Engineer: How does a small helical binder grip a site where hydrophobic side chains and exposed backbone lie among charged residues? The target is a Schlafen AlbA-2 domain-containing protein from Algoriphagus.

Target sequence: MNKHNIEKFDEEFIKKVLKSEEGISLDFKLKVSSKEKIARTISALANTKGGIIVVGISDQKKITGIDPNEEMYMIQDANDKFCIPPANIDFETIKWIDEAPAYNEPSEKFILKAMIHPSKQEIKSPDKNGILKVYRRVNDQSTSTI

Starting 68-residue minibinder: NRFPGMSARHLRRILDIIREMAREGKKEKALAFAASLRQRVREDPELTEATRQRHIRAINEVMAEASQ

Computed backbone of the complex, before any changes:
Amino acid sequence: MNKHNIEKFDEEFIKKVLKSEEGISLDFKLKVSSKEKIARTISALANTKGGIIVVGISDQKKITGIDPNEEMYMIQDANDKFCIPPANIDFETIKWIDEAPAYNEPSEKFILKAMIHPSKQEIKSPDKNGILKVYRRVNDQSTSTI
Amino acid sequence: NRFPGMSARHLRRILDIIREMAREGKKEKALAFAASLRQRVREDPELTEATRQRHIRAINEVMAEASQ
């Protein structure tokens, strides 16, 4: 059962994330643009040790911000439709204050933290051809293992 | 937290996506997804046999629709 999204300020989490690299339990996304692709990431994290998807941060550790409700919906919908069985996911919205925002950017930005719980049962999601695969994290990538 | 096997509601949502894929002209992908889903249902140890057979019938129905 997914918990309600909790909005809070967590500067310490952001500082840790900015110093961290993607890996077996941590994945950065600028935004969620493909439900099938994020479902493979969900599958991989849940099938390995669980982990966190952070949305609103680029691979270069630049905080761009997102609409947390829109991104949460995308992840929930991807999980519901493309993860079999669905993963257990908790969400947390984190507010970030950008001290030097670009020309028309707000100083207040939001980041979504999606916590993917480890799963006892293998979670499958479809590959590009529609075939259900078990995905696992290998370094910072979600890789299928038939 | 233990997954109790695929519910009818969950299956319906997945089948709606498969139908959508077929309507969008992605017939081969839709049929492959359905066949893969069917095999997953066949192997699901958490389903009763009655539920498994209902799920398989629903998947077969969608596959037949998508093949037309």

Analyst: It has to cover the nonpolar surface while leaving polar groups with partners or access to water. All structures and binding outcomes here are computed predictions, with nothing measured in a lab.

Engineer: Does R40Y, in the binder's second helix, strengthen its hold on the target?

Analyst: Yes, predicted binding strengthens, and this mutant becomes the baseline. The binder's Arg40 rests against target Ile84. Tyrosine keeps that contact and adds target Lys124, perhaps because its ring offers a broader packing surface. Elsewhere, binder His10 gains contact with target Ile84, and binder Lys29 with target Asn129.

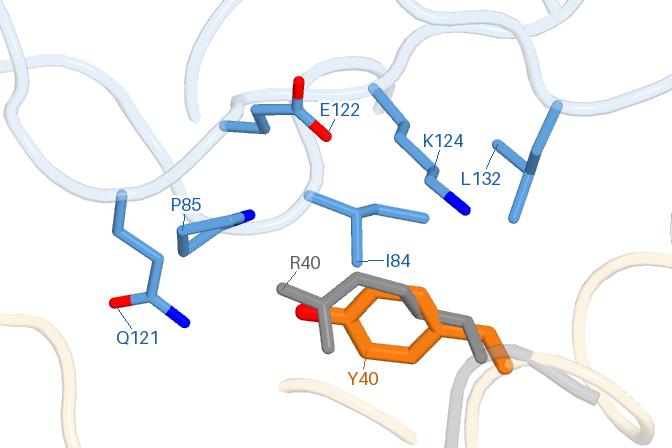
R40Y near target Ile84, Lys124 and Leu132, with the old side chain gray, the new one orange and target residues blue. In every panel, a dashed line is a polar contact in that particular model; the discussion ignores those that don't recur across predictions.

Engineer: What is the expected outcome of M21V, in the first helix, relative to the baseline?

Analyst: Binding is likely impaired, so Met21 stays. The methionine only grazes target Glu36 and Phe82, but valine makes no lasting contact at all. Its shorter reach may be the cost, or its branched shape, which suits a helix less well.

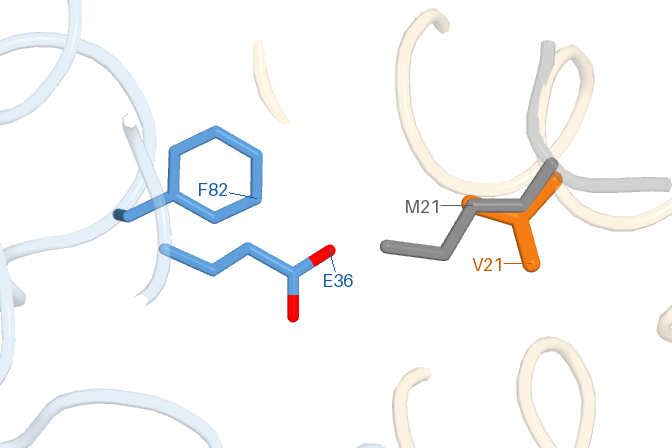
M21V with target Glu36 and Phe82.

Engineer: If we introduce M21R instead, should we expect the binder to improve?

Analyst: No, expect no meaningful change. Arginine replaces methionine's light contacts with a salt bridge to target Glu36. An exposed ion pair competes with water, so this may be an even trade. The baseline stands.

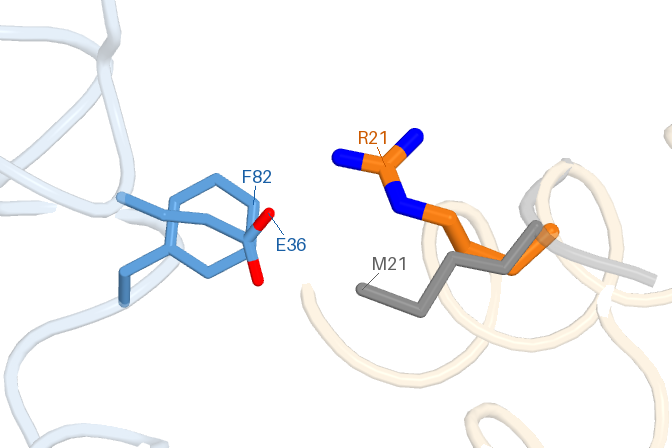
M21R with target Glu36 and Phe82.

Engineer: Is binding lost with R13N, in the first helix?

Analyst: Yes, predicted binding declines, and the mutation is dropped. Binder Arg13 brushes target Asp80, while asparagine brushes both Asp80 and Lys81. Farther off, binder Lys29 loses contact with target Asn129. These small shifts do not clearly explain the decline.

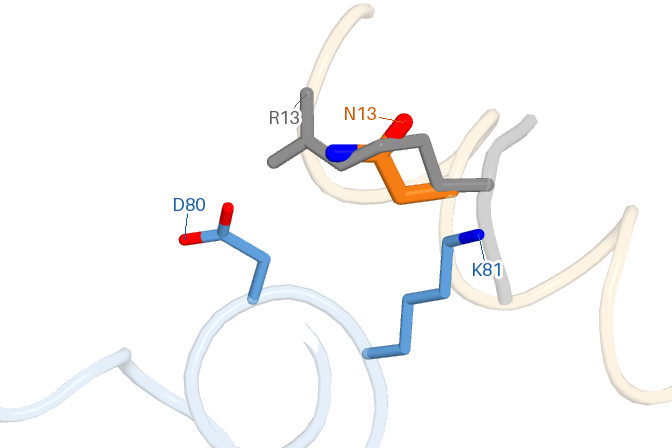
R13N beside target Asp80 and Lys81.

Engineer: Does S36M, in the second helix, tighten the hold?

Analyst: No, modelled binding gets far weaker, so Ser36 stays. The serine fits against target Ile131 and Leu132 and hydrogen-bonds to the Leu132 backbone. With methionine, the binder cannot be placed reliably. The longer side chain cannot donate that bond and probably crowds the target strand.

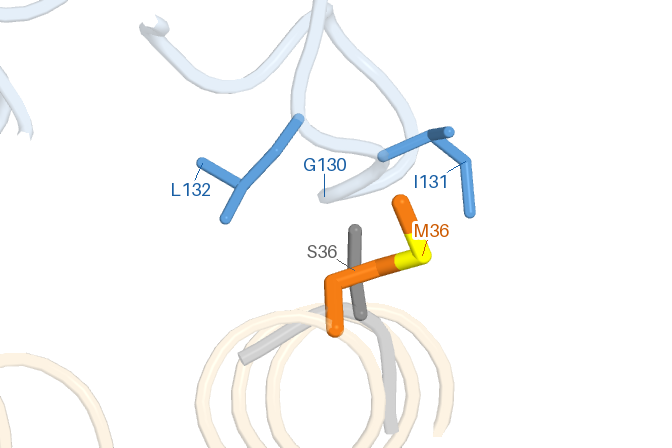
S36M with target Gly130, Ile131 and Leu132.

Engineer: How is R13G expected to compare with the baseline?

Analyst: Binding is likely improved, and R13G joins R40Y in the baseline. Arginine's faint contact with target Asp80 gives way to a faint one with Lys81, and binder Tyr40 loses target Lys124. The contacts do not explain the gain. Nor does simply removing the charge, since asparagine does that too and fares worse.

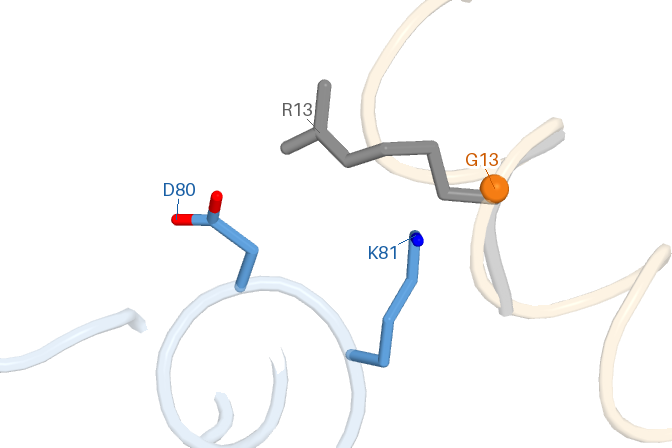
R13G beside target Asp80 and Lys81.

Engineer: Should we expect an improvement from S36F?

Analyst: No, expect a steep decline, and the baseline stands. Where serine nestles against target Ile131 and Leu132, phenylalanine leaves no trustworthy bound arrangement. Like methionine, it adds bulk and removes the hydroxyl, so crowding and the missing hydrogen bond are both plausible causes.

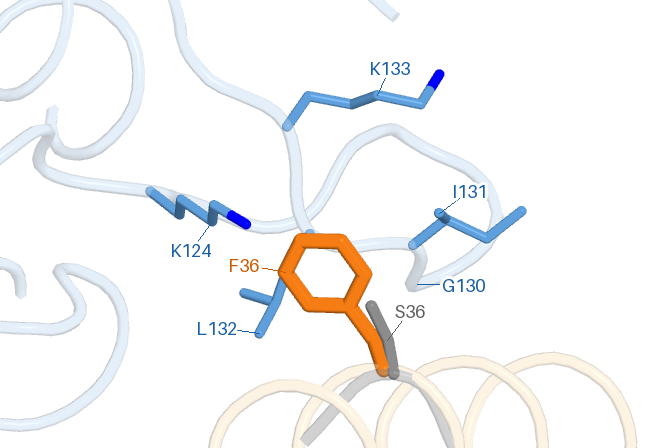
S36F laid onto the earlier design's pose, with target Gly130, Ile131 and Leu132.

Engineer: Is binding lost with F33N, also in the second helix?

Analyst: Yes, predicted binding falls sharply, so Phe33 stays. Its ring lies among target Phe82, Ile84, Pro126, Gly130 and Leu132, and its backbone hydrogen-bonds to that of Gly130. The mutant has no dependable placement. Asparagine could still offer the backbone bond, which suggests that the large hydrophobic ring is what this patch needs.

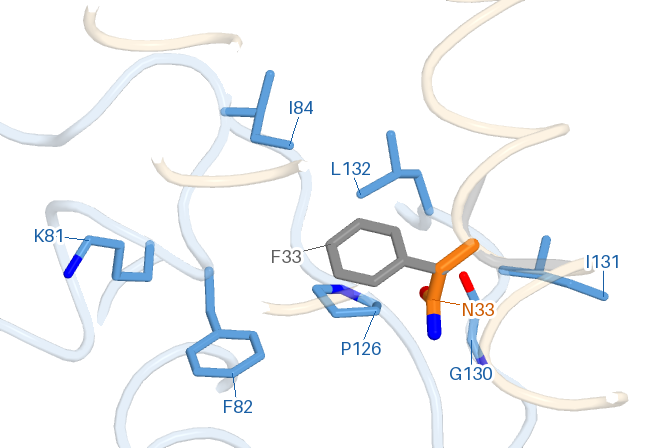
F33N laid onto the earlier design's pose, with target Phe82, Ile84, Pro126, Gly130 and Leu132.

Engineer: Does K29L, earlier in that helix, strengthen binding?

Analyst: No, it is predicted to weaken, and Lys29 stays. The lysine forms a salt bridge with target Glu36 and leans on Asn129. Leucine keeps only the Asn129 contact. Binder Tyr40 picks up target Lys124 and Leu132, apparently without making up the difference.

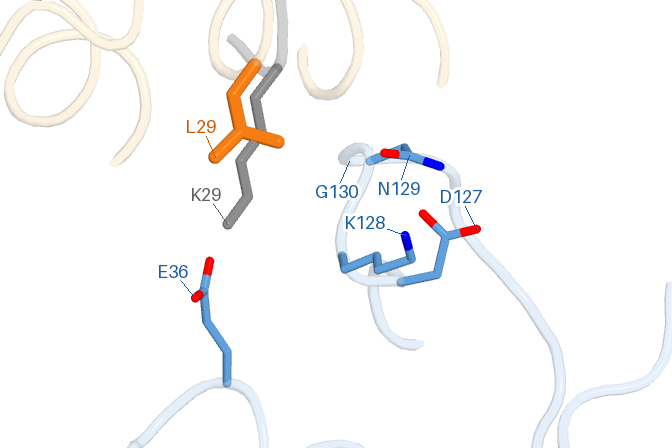
K29L with target Glu36, Lys128 and Asn129.

Engineer: What is the expected outcome of A35S?

Analyst: It is likely comparable to the baseline and is not carried forward. Neither alanine nor serine at this second-helix position keeps in contact with the target, so the added hydroxyl presumably has little to act on.

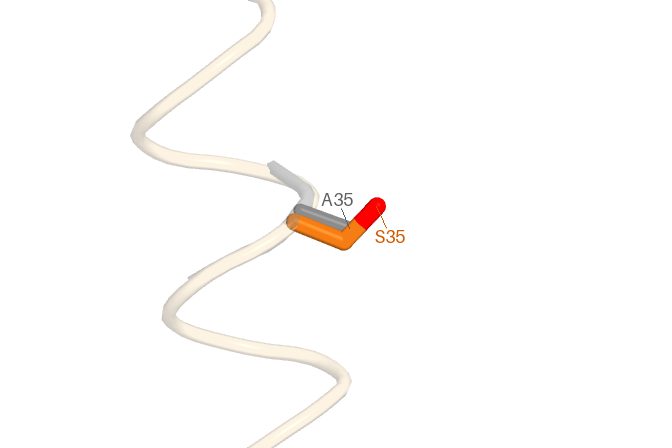
A35S, with no target residue close enough to be drawn.

Engineer: If we introduce K29V, should the binder improve?

Analyst: No, expect no real change, so the baseline keeps lysine. Valine, like leucine, holds on to target Asn129 and gives up the salt bridge to Glu36. Losing that bridge therefore seems insufficient to explain leucine's decline, and side-chain shape may matter too.

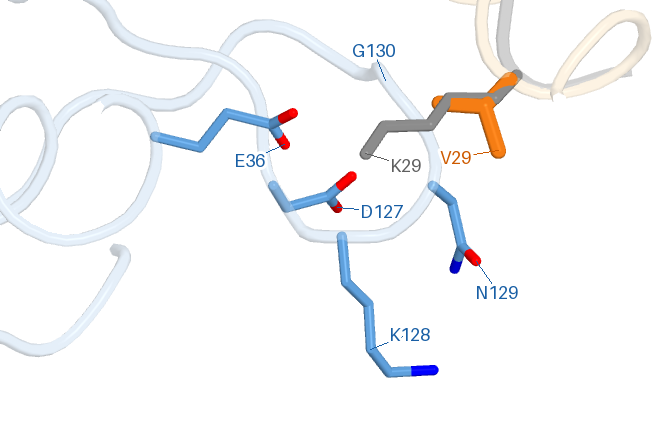
K29V with target Glu36, Lys128 and Asn129.

Engineer: Is binding lost with R2E, in the binder's opening loop?

Analyst: No, it is predicted to be preserved, though the mutation is not adopted. Arg2 only skims target Gln121, and glutamate finds no steady partner. Binder Met21 and Tyr40 gain packing on target Phe82 and Lys124 respectively, while binder Lys29 loses target Asn129. Charge seems to matter little at this fringe.

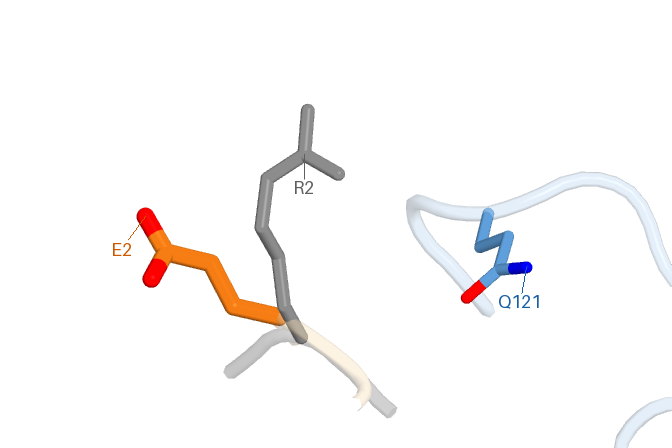
R2E near target Gln121.

Engineer: Does L37V, in the second helix, give a firmer hold?

Analyst: No, computed binding is far weaker, so Leu37 stays. Both side chains make only glancing contact with target Ile84 and Leu132, and binder Lys29 loses target Asn129. That hardly accounts for so large a drop. Leucine may support the helix or the binder's own core, keeping its neighbours in position.

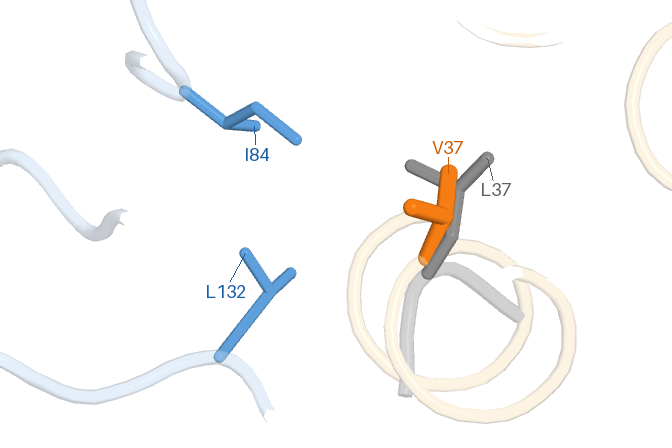
L37V with target Ile84 and Leu132.

Engineer: How should M6R, in the opening loop, compare with the baseline?

Analyst: Binding is likely impaired, and Met6 stays. The methionine lightly touches target Ile84, whereas arginine makes no persistent contact. A charged group may be a poor fit beside this hydrophobic spot.

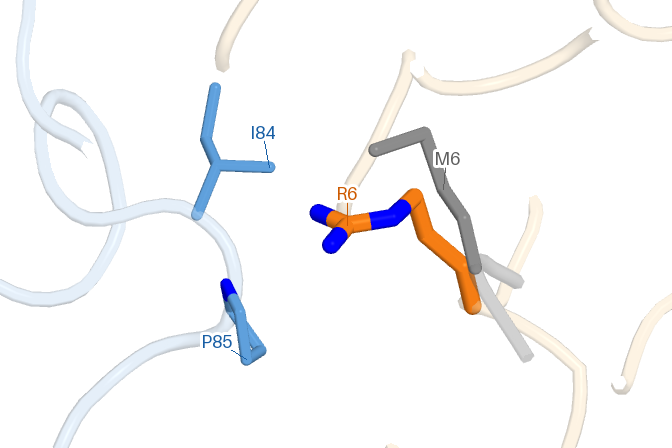
M6R near target Ile84 and Pro85.

Engineer: If we introduce I17Q, in the first helix, should we expect an improvement?

Analyst: Yes, expect a large one, and I17Q enters the baseline. Glutamine lies against target Lys81 and Phe82, just as isoleucine does. The differences appear elsewhere: binder Phe3 gains target Lys120, binder His10 hydrogen-bonds to the backbone of target Cys83, and binder Tyr40 regains target Lys124, while binder Lys29 loses target Asn129. A flexible side chain with a polar tip may suit this partly charged edge and let the helix settle better.

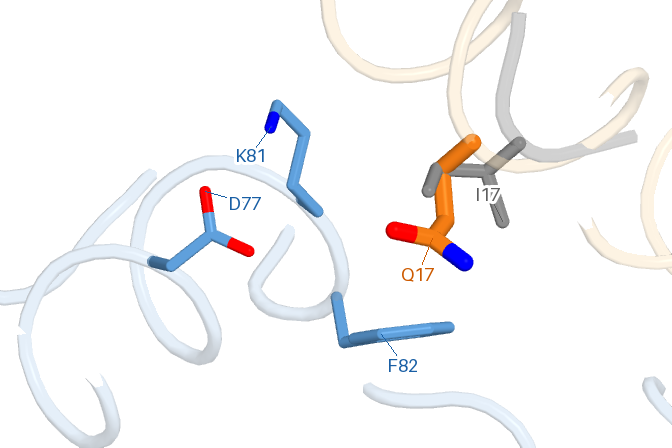
I17Q with target Asp77, Lys81 and Phe82.

Engineer: Is binding lost with I14V, one helical turn away?

Analyst: No, it is preserved in the prediction, and the baseline keeps Ile14. Isoleucine contacts target Lys81 and Ile84, while the smaller valine reaches only Lys81. This position's contact with Ile84 appears dispensable.

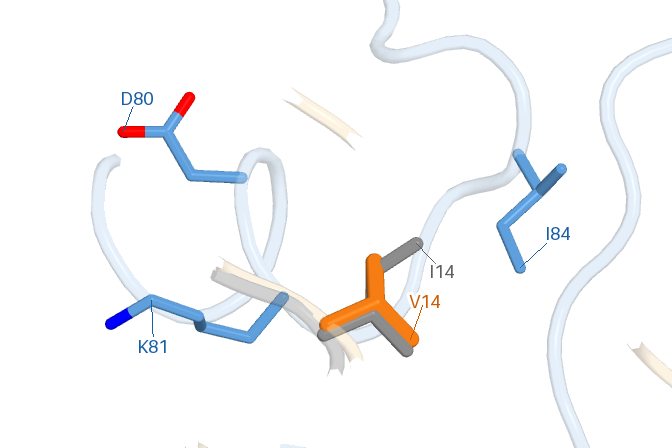
I14V with target Asp80, Lys81 and Ile84.

Engineer: Which design ranks best overall?

Analyst: The one carrying R13G, I17Q and R40Y, which is predicted to bind far better than the start, with a confidently modelled interface.

Its sequence: NRFPGMSARHLRGILDQIREMAREGKKEKALAFAASLRQYVREDPELTEATRQRHIRAINEVMAEASQ

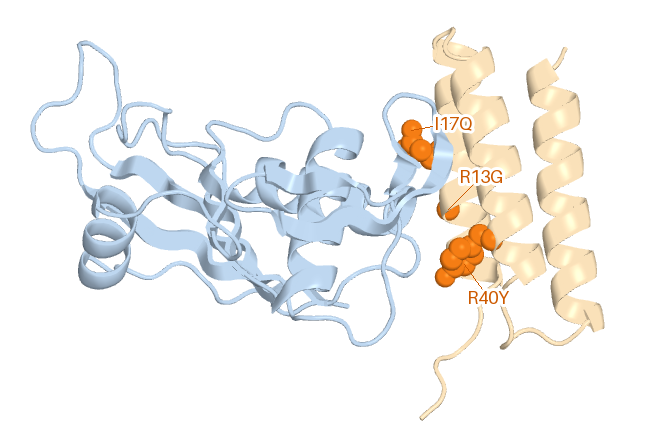
The whole final complex, with the target pale blue, the binder pale orange and the side chains that differ from the start as orange spheres.

Engineer: So what does this target want from a binder?

Analyst: On the binder's second helix, the predictions favor a large hydrophobic ring at 33, over target Phe82, Pro126 and Leu132, and a small hydrogen-bond donor at 36, against the Leu132 backbone. They also favor leucine at 37 and tyrosine at 40, the latter against target Ile84 and Lys124. Binder Lys29 pairs with target Glu36 but sits near the like charge of the target's own Arg40, and valine does about as well there.

On the first helix, the favored design has His10 bonding to the backbone of target Asp80 and Cys83, glycine at 13, isoleucine or valine at 14, glutamine at 17 and a long side chain at 21. In the loop, binder Phe3 covers target Lys120 and Gln121.

The predictions weigh most heavily against bulk at binder position 36, a small polar residue at 33 and valine at 37. They also disfavor arginine at 6, asparagine at 13, valine at 21 and leucine at 29.